The target is an archaeal 4Fe-4S dicluster domain-containing protein.

Target sequence: MDSEGRRGIMLKKFVGVDPDKCTGCRICELVCSFEKEGVYNPRKSRIRVVRLGTVVNVAITCRLCDEPACVRACPREALTQDENGVIRVDNDKCDGCGWCVEACEFGAIMIHPELGKAYVCDLCDGDPQCIKWCPEEALELTTEEIVAQKARISTTRKLFEEFV

Starting minibinder sequence: GLEAMYREVLEEAERTGDSRLLSRFIMDVVHLFLELYPDASSEHLEELLKEIVRLRRRLRGGPPIRMKDLRAFRRFLRAARRRLREENQ

All structures and binding effects described here are computed predictions, not measurements.

## Mutant 1: H31Y

Binder H31, in helix 2, rests against target R26 and L30. What does a larger aromatic ring, H31Y, do?

Prediction: Binding is expected to stay about the same. Tyrosine keeps both contacts, reaches target P42, and hydrogen-bonds to target E29 and the R26 backbone. Binder R20 leaves target T23, perhaps offsetting these additions. The starting design remains the parent sequence.

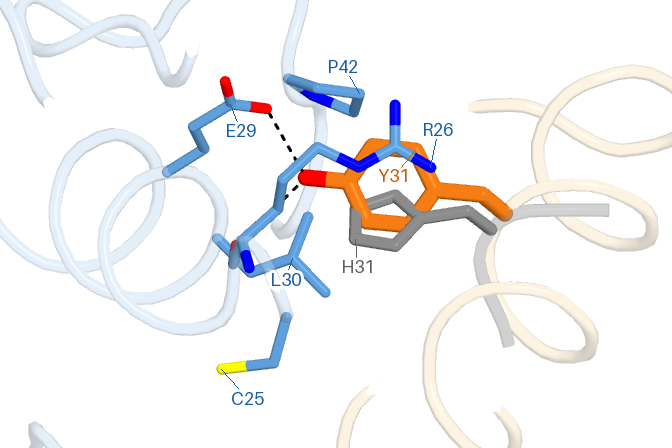
H31Y near target R26, E29, L30 and P42, with the old side chain gray, the new one orange and target residues blue. Only one of the repeated predictions is pictured each time, with dashes for its possible hydrogen bonds; the discussion ignores those that don't recur across predictions.

## Mutant 2: E46K and R57I

In binder helix 3, E46 grazes target Y40 and W133, while R57 forms a salt bridge with target E137 and hydrogen-bonds to the target backbone at K132 and C134. What follows from E46K with R57I?

Prediction: The mutant is predicted to bind far worse. Lysine only brushes target Y40, and isoleucine finds no lasting partner. Losing arginine's polar contacts is a likely cause, though neither substitution is tested alone.

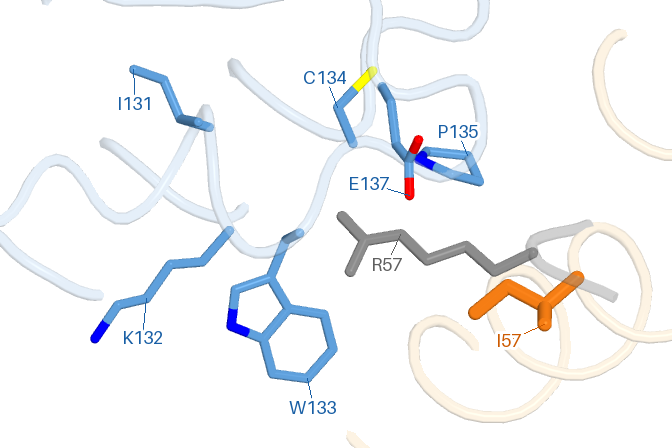
R57I with target K132, C134 and E137.

## Mutant 3: L45A and L49K

Binder L45 and L49, in helix 3, both touch target Y40, and L49 also meets target I27 and W133. How do L45A and L49K fare together?

Prediction: They bring a large predicted loss. No reliable binding pose emerges, so the new contacts are unknown. Shrinking one leucine and putting a charge in place of the other plausibly spoils a hydrophobic patch.

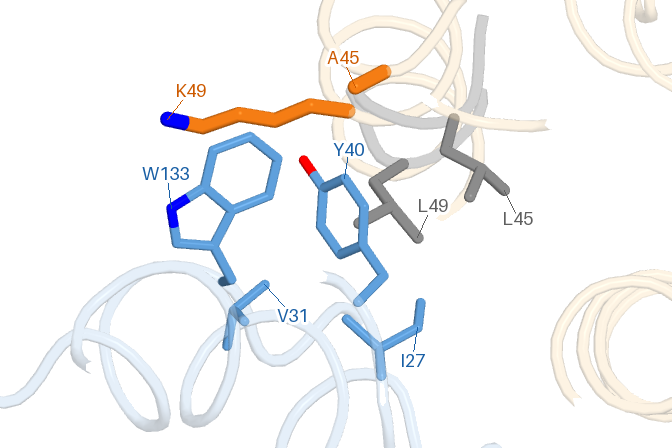
L45A and L49K overlaid on the parent's pose, with target I27, Y40 and W133.

## Mutant 4: K50E

Binder K50, in helix 3, lies against target W133. What happens when K50E reverses its charge?

Prediction: K50E is predicted to strengthen binding and enters the parent sequence. Glutamate makes no persistent target contact, but the binder shifts: its L34 and S42 gain contacts with target Y40, while its D39 leaves target V39 and N41. The benefit may come from this repositioning.

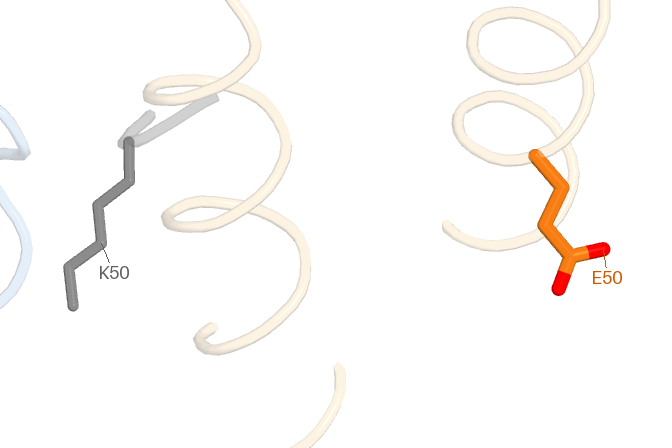
K50E, with the earlier binder overlaid on the new pose.

## Mutant 5: K68E

Binder K68, in helix 4, touches target P135 and forms a salt bridge with target E136. What does the charge reversal K68E do?

Prediction: It is predicted to destabilize the complex. Glutamate holds neither contact, the pose moves, and binder L34 and S42 lose their new interactions with target Y40. An acid is probably a poor neighbor for target E136.

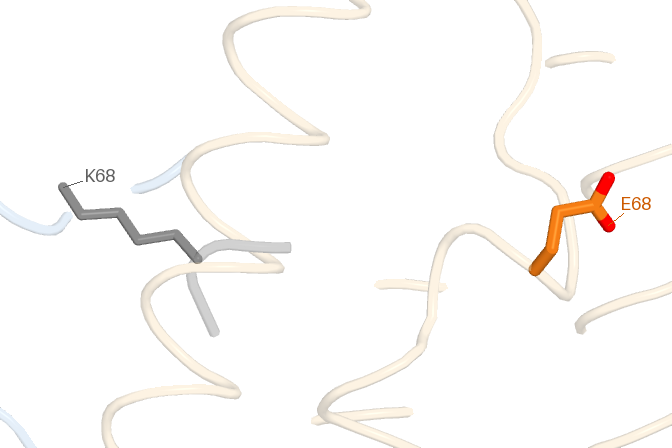
K68E, with the parent overlaid on the new pose.

## Mutant 6: S42P

Binder S42, in helix 3, sits against target Y40 and hydrogen-bonds to it. How does S42P affect binding?

Prediction: S42P is predicted to weaken binding greatly. Proline still touches target Y40 but loses the hydrogen bond. That loss, possibly with strain from proline's rigid backbone, may explain the result.

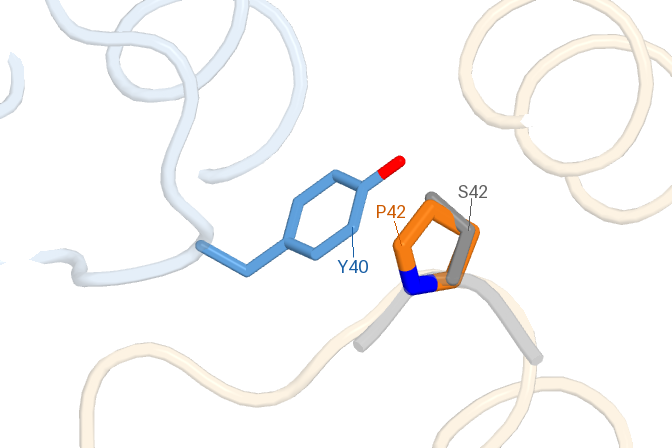
S42P beside target Y40.

## Mutant 7: D28E and R83N

Binder D28, in helix 2, forms a salt bridge with target R51, as binder R83, in helix 4, does with target E35. What comes of D28E with R83N?

Prediction: This mutant is predicted to bind worse. Glutamate keeps the bridge to target R51, asparagine loses the one to target E35, and the pose shifts. The missing bridge, the longer acid or both could be responsible.

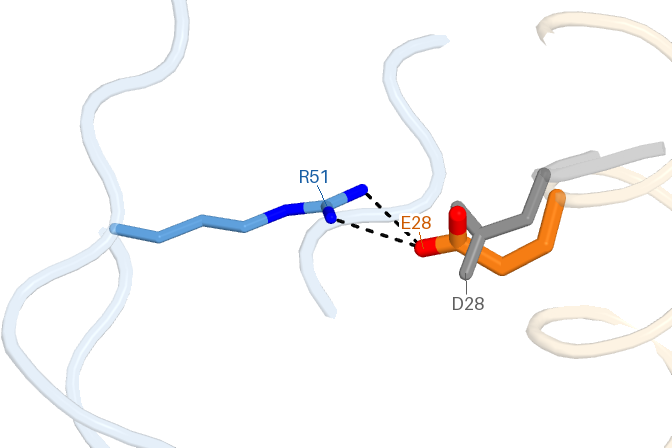
D28E beside target R51.

## Mutant 8: D18V

Binder D18, in a loop, only skims target T54 and V55. What is the effect of the hydrophobic substitution D18V?

Prediction: The result is a predicted loss. Valine just reaches target T54, while binder R24 loses target G24 and binder K68 loses its packing with target P135. The faint local contacts offer no clear explanation.

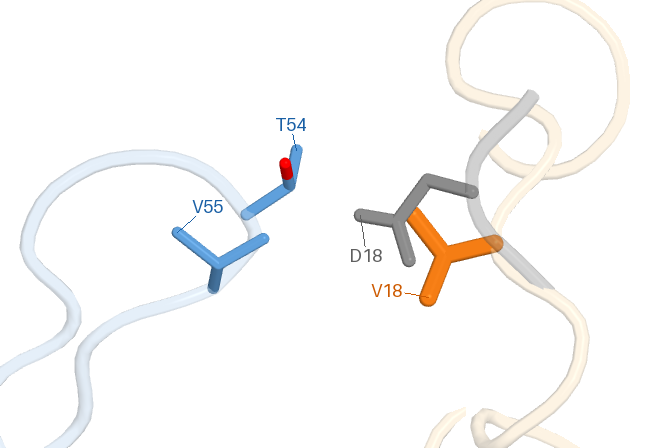
D18V with target T54 and V55.

## Mutant 9: H31N

Binder H31 still rests on target R26 and L30. How does a smaller polar side chain, H31N, fare?

Prediction: H31N is predicted to weaken binding. Asparagine makes only glancing contact with target R26, L30 and P42. Since tyrosine is tolerated here, the position seems to need the bulk of a ring.

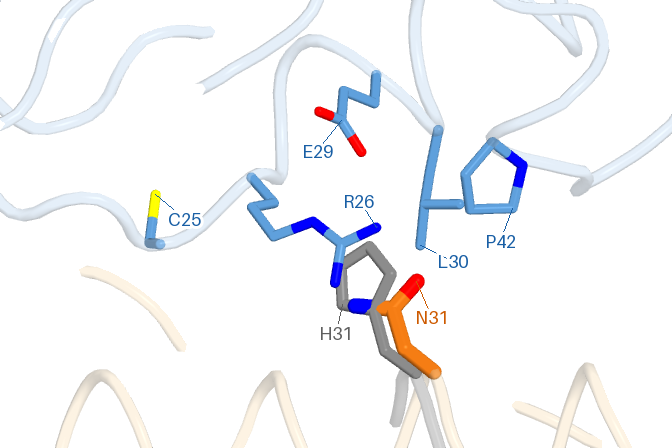
H31N near target R26, L30 and P42.

## Mutant 10: S23M and S42P

Binder S23, in helix 2, has no stable target contact, while binder S42 hydrogen-bonds to target Y40. What happens when S23M accompanies S42P?

Prediction: Together they are predicted to destabilize the complex severely. Methionine reaches target I27, but the hydrogen bond to target Y40 is gone again. S42P alone gives a large predicted loss, so proline probably accounts for this one.

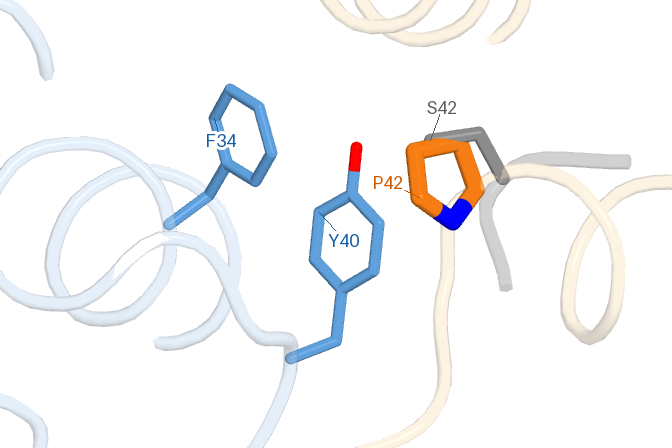
S42P with target F34 and Y40.

## Mutant 11: D69G

Binder D69, in helix 4, sits near the like charge of target E136. What does removing its side chain with D69G do?

Prediction: Modelled binding is essentially unchanged, and the parent sequence stays. Glycine lightly touches target I27 and P135. The repulsion disappears, but so do the salt bridges from binder R66 and K68 to target E136, and these effects may cancel.

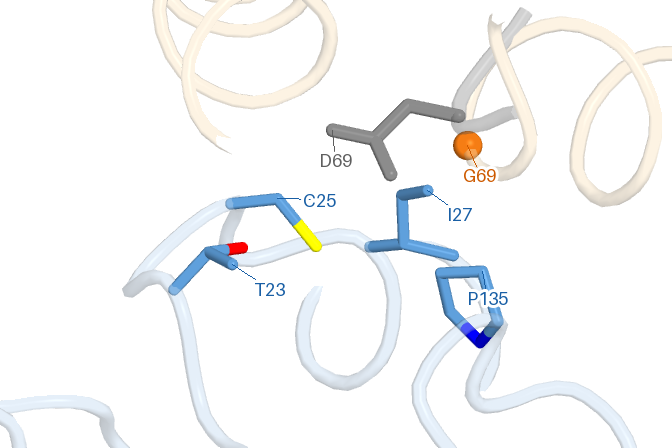
D69G near target I27 and P135.

## Mutant 12: S19Y and L59H

Neither binder S19, in helix 2, nor binder L59, in helix 3, consistently touches the target. What do S19Y and L59H do together?

Prediction: They give a predicted gain, and both join the parent sequence. Neither new residue settles against the target, but binder R20 and R24 now pack against target T54, and R24 hydrogen-bonds to the backbone of target G53. The effect appears indirect and cannot be assigned to either substitution.

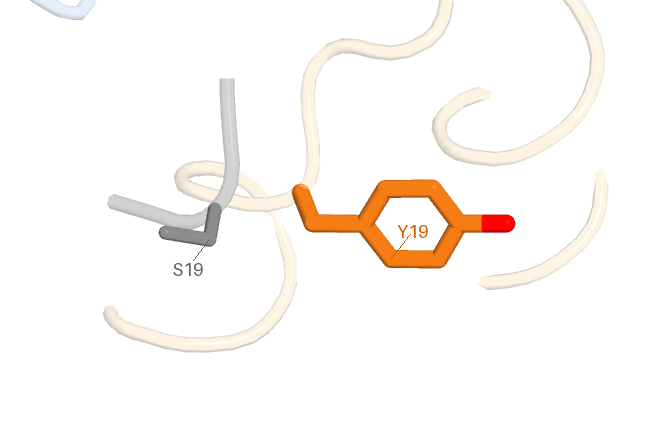
S19Y on the binder.

## Mutant 13: A80I

Binder A80, in helix 4, contacts target F34. How does the bulkier A80I compare?

Prediction: The mutant is predicted to bind about as well, and is not carried forward. Isoleucine touches target F34 while binder L84 loses it, suggesting that one hydrophobic contact grows at another's expense.

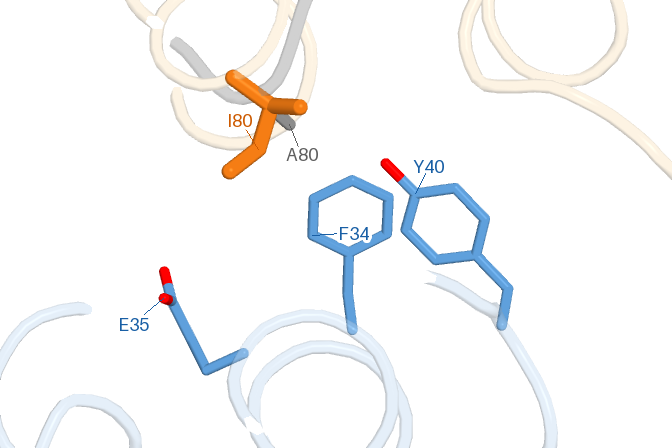
A80I with target F34, E35 and Y40.

## Mutant 14: M27R

Binder M27, in helix 2, nestles against target C25 and I27. What follows from M27R?

Prediction: M27R is predicted to weaken binding sharply. Arginine keeps target C25 but loses I27, the pose shifts, and binder D18 and R20 lose contacts with target T54. A charged group probably suits this nonpolar patch poorly.

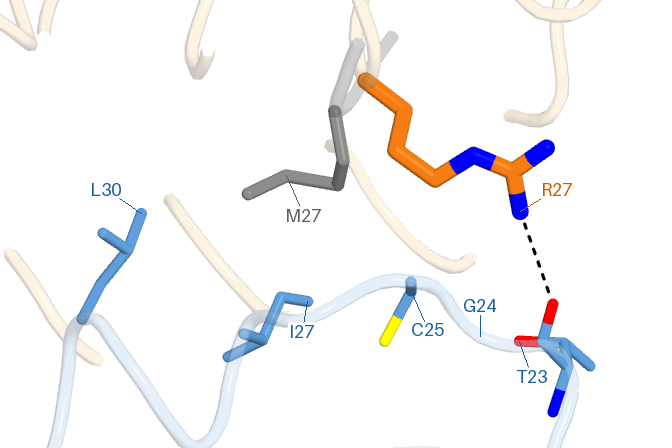
M27R near target C25, I27 and L30.

## Mutant 15: V30W

Binder V30, in helix 2, is just within reach of target L30. What does the much larger side chain of V30W do?

Prediction: The predicted loss is large. Tryptophan does pack against target L30, but binder D18 loses target T54 and binder R24 loses its hydrogen bond to target N57. The ring may be too big for helix 2 to seat properly.

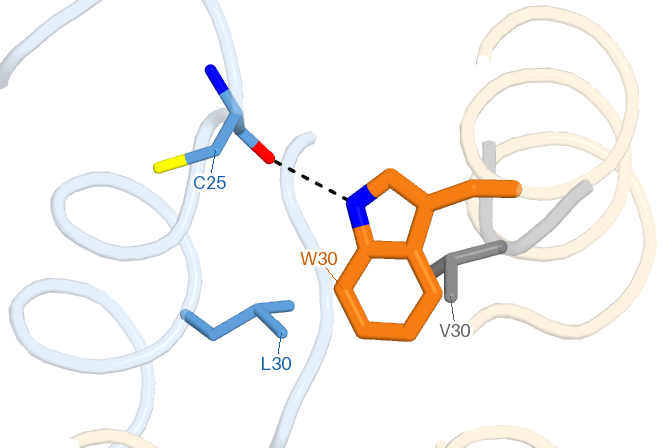
V30W near target C25 and L30, with the parent overlaid on the new pose.

## Mutant 16: K68H and D69S

Binder K68 packs against target P135 and E136, hydrogen-bonding to the former's backbone and forming a salt bridge with the latter. Binder D69 lies near that same acid. How do K68H and D69S fare together?

Prediction: The pair is predicted to destabilize the complex. Histidine makes only a hydrogen bond to target E136, and serine brushes target C25, I27 and P135. Losing lysine's reach and charge likely outweighs any relief from repulsion, though the two substitutions are not separated.

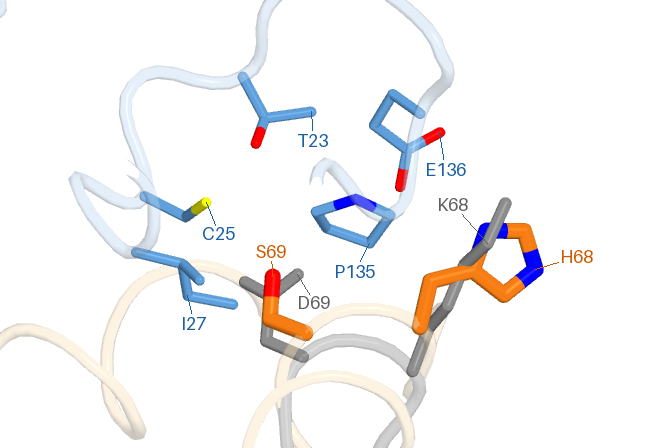
K68H and D69S with target C25, I27, P135 and E136.

## What the target wants from a binder

The best design carries S19Y, K50E and L59H, and is predicted to bind far better than the start, with a confidently modelled interface.

Final sequence: GLEAMYREVLEEAERTGDYRLLSRFIMDVVHLFLELYPDASSEHLEELLEEIVRLRRRHRGGPPIRMKDLRAFRRFLRAARRRLREENQ

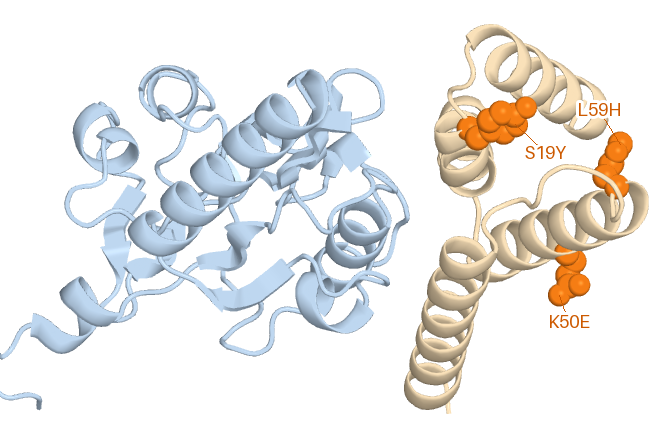
The final complex, with the target pale blue, the binder pale orange, and the side chains of S19Y, K50E and L59H as orange spheres.

Along binder helix 2, the predictions favor a nonpolar side chain at position 27 against target C25 and I27, and a ring at position 31 against target R26 and L30. Polar binder residues lie alongside: D18, R20 and R24 meet target T54, and D28 pairs with target R51. In helix 3, binder S42 offers target Y40 a hydrogen bond and binder L45 offers it a nonpolar surface.

In the final model, binder helix 4 lays F73, F76, L77, A80 and L84 across a hydrophobic target surface that includes I27, F34, Y40 and W133, although only position 80 among these is varied. Positive side chains are favored near the target's acids, with binder R66 and K68 at target E136 and binder R83 at target E35.

The predictions disfavor arginine at binder position 27, tryptophan at 30, asparagine at 31, proline at 42, valine at 18 and an acid at 68. They favor preserving the core contacts while exploring positions outside them, since none of the retained substitutions holds a steady target contact of its own.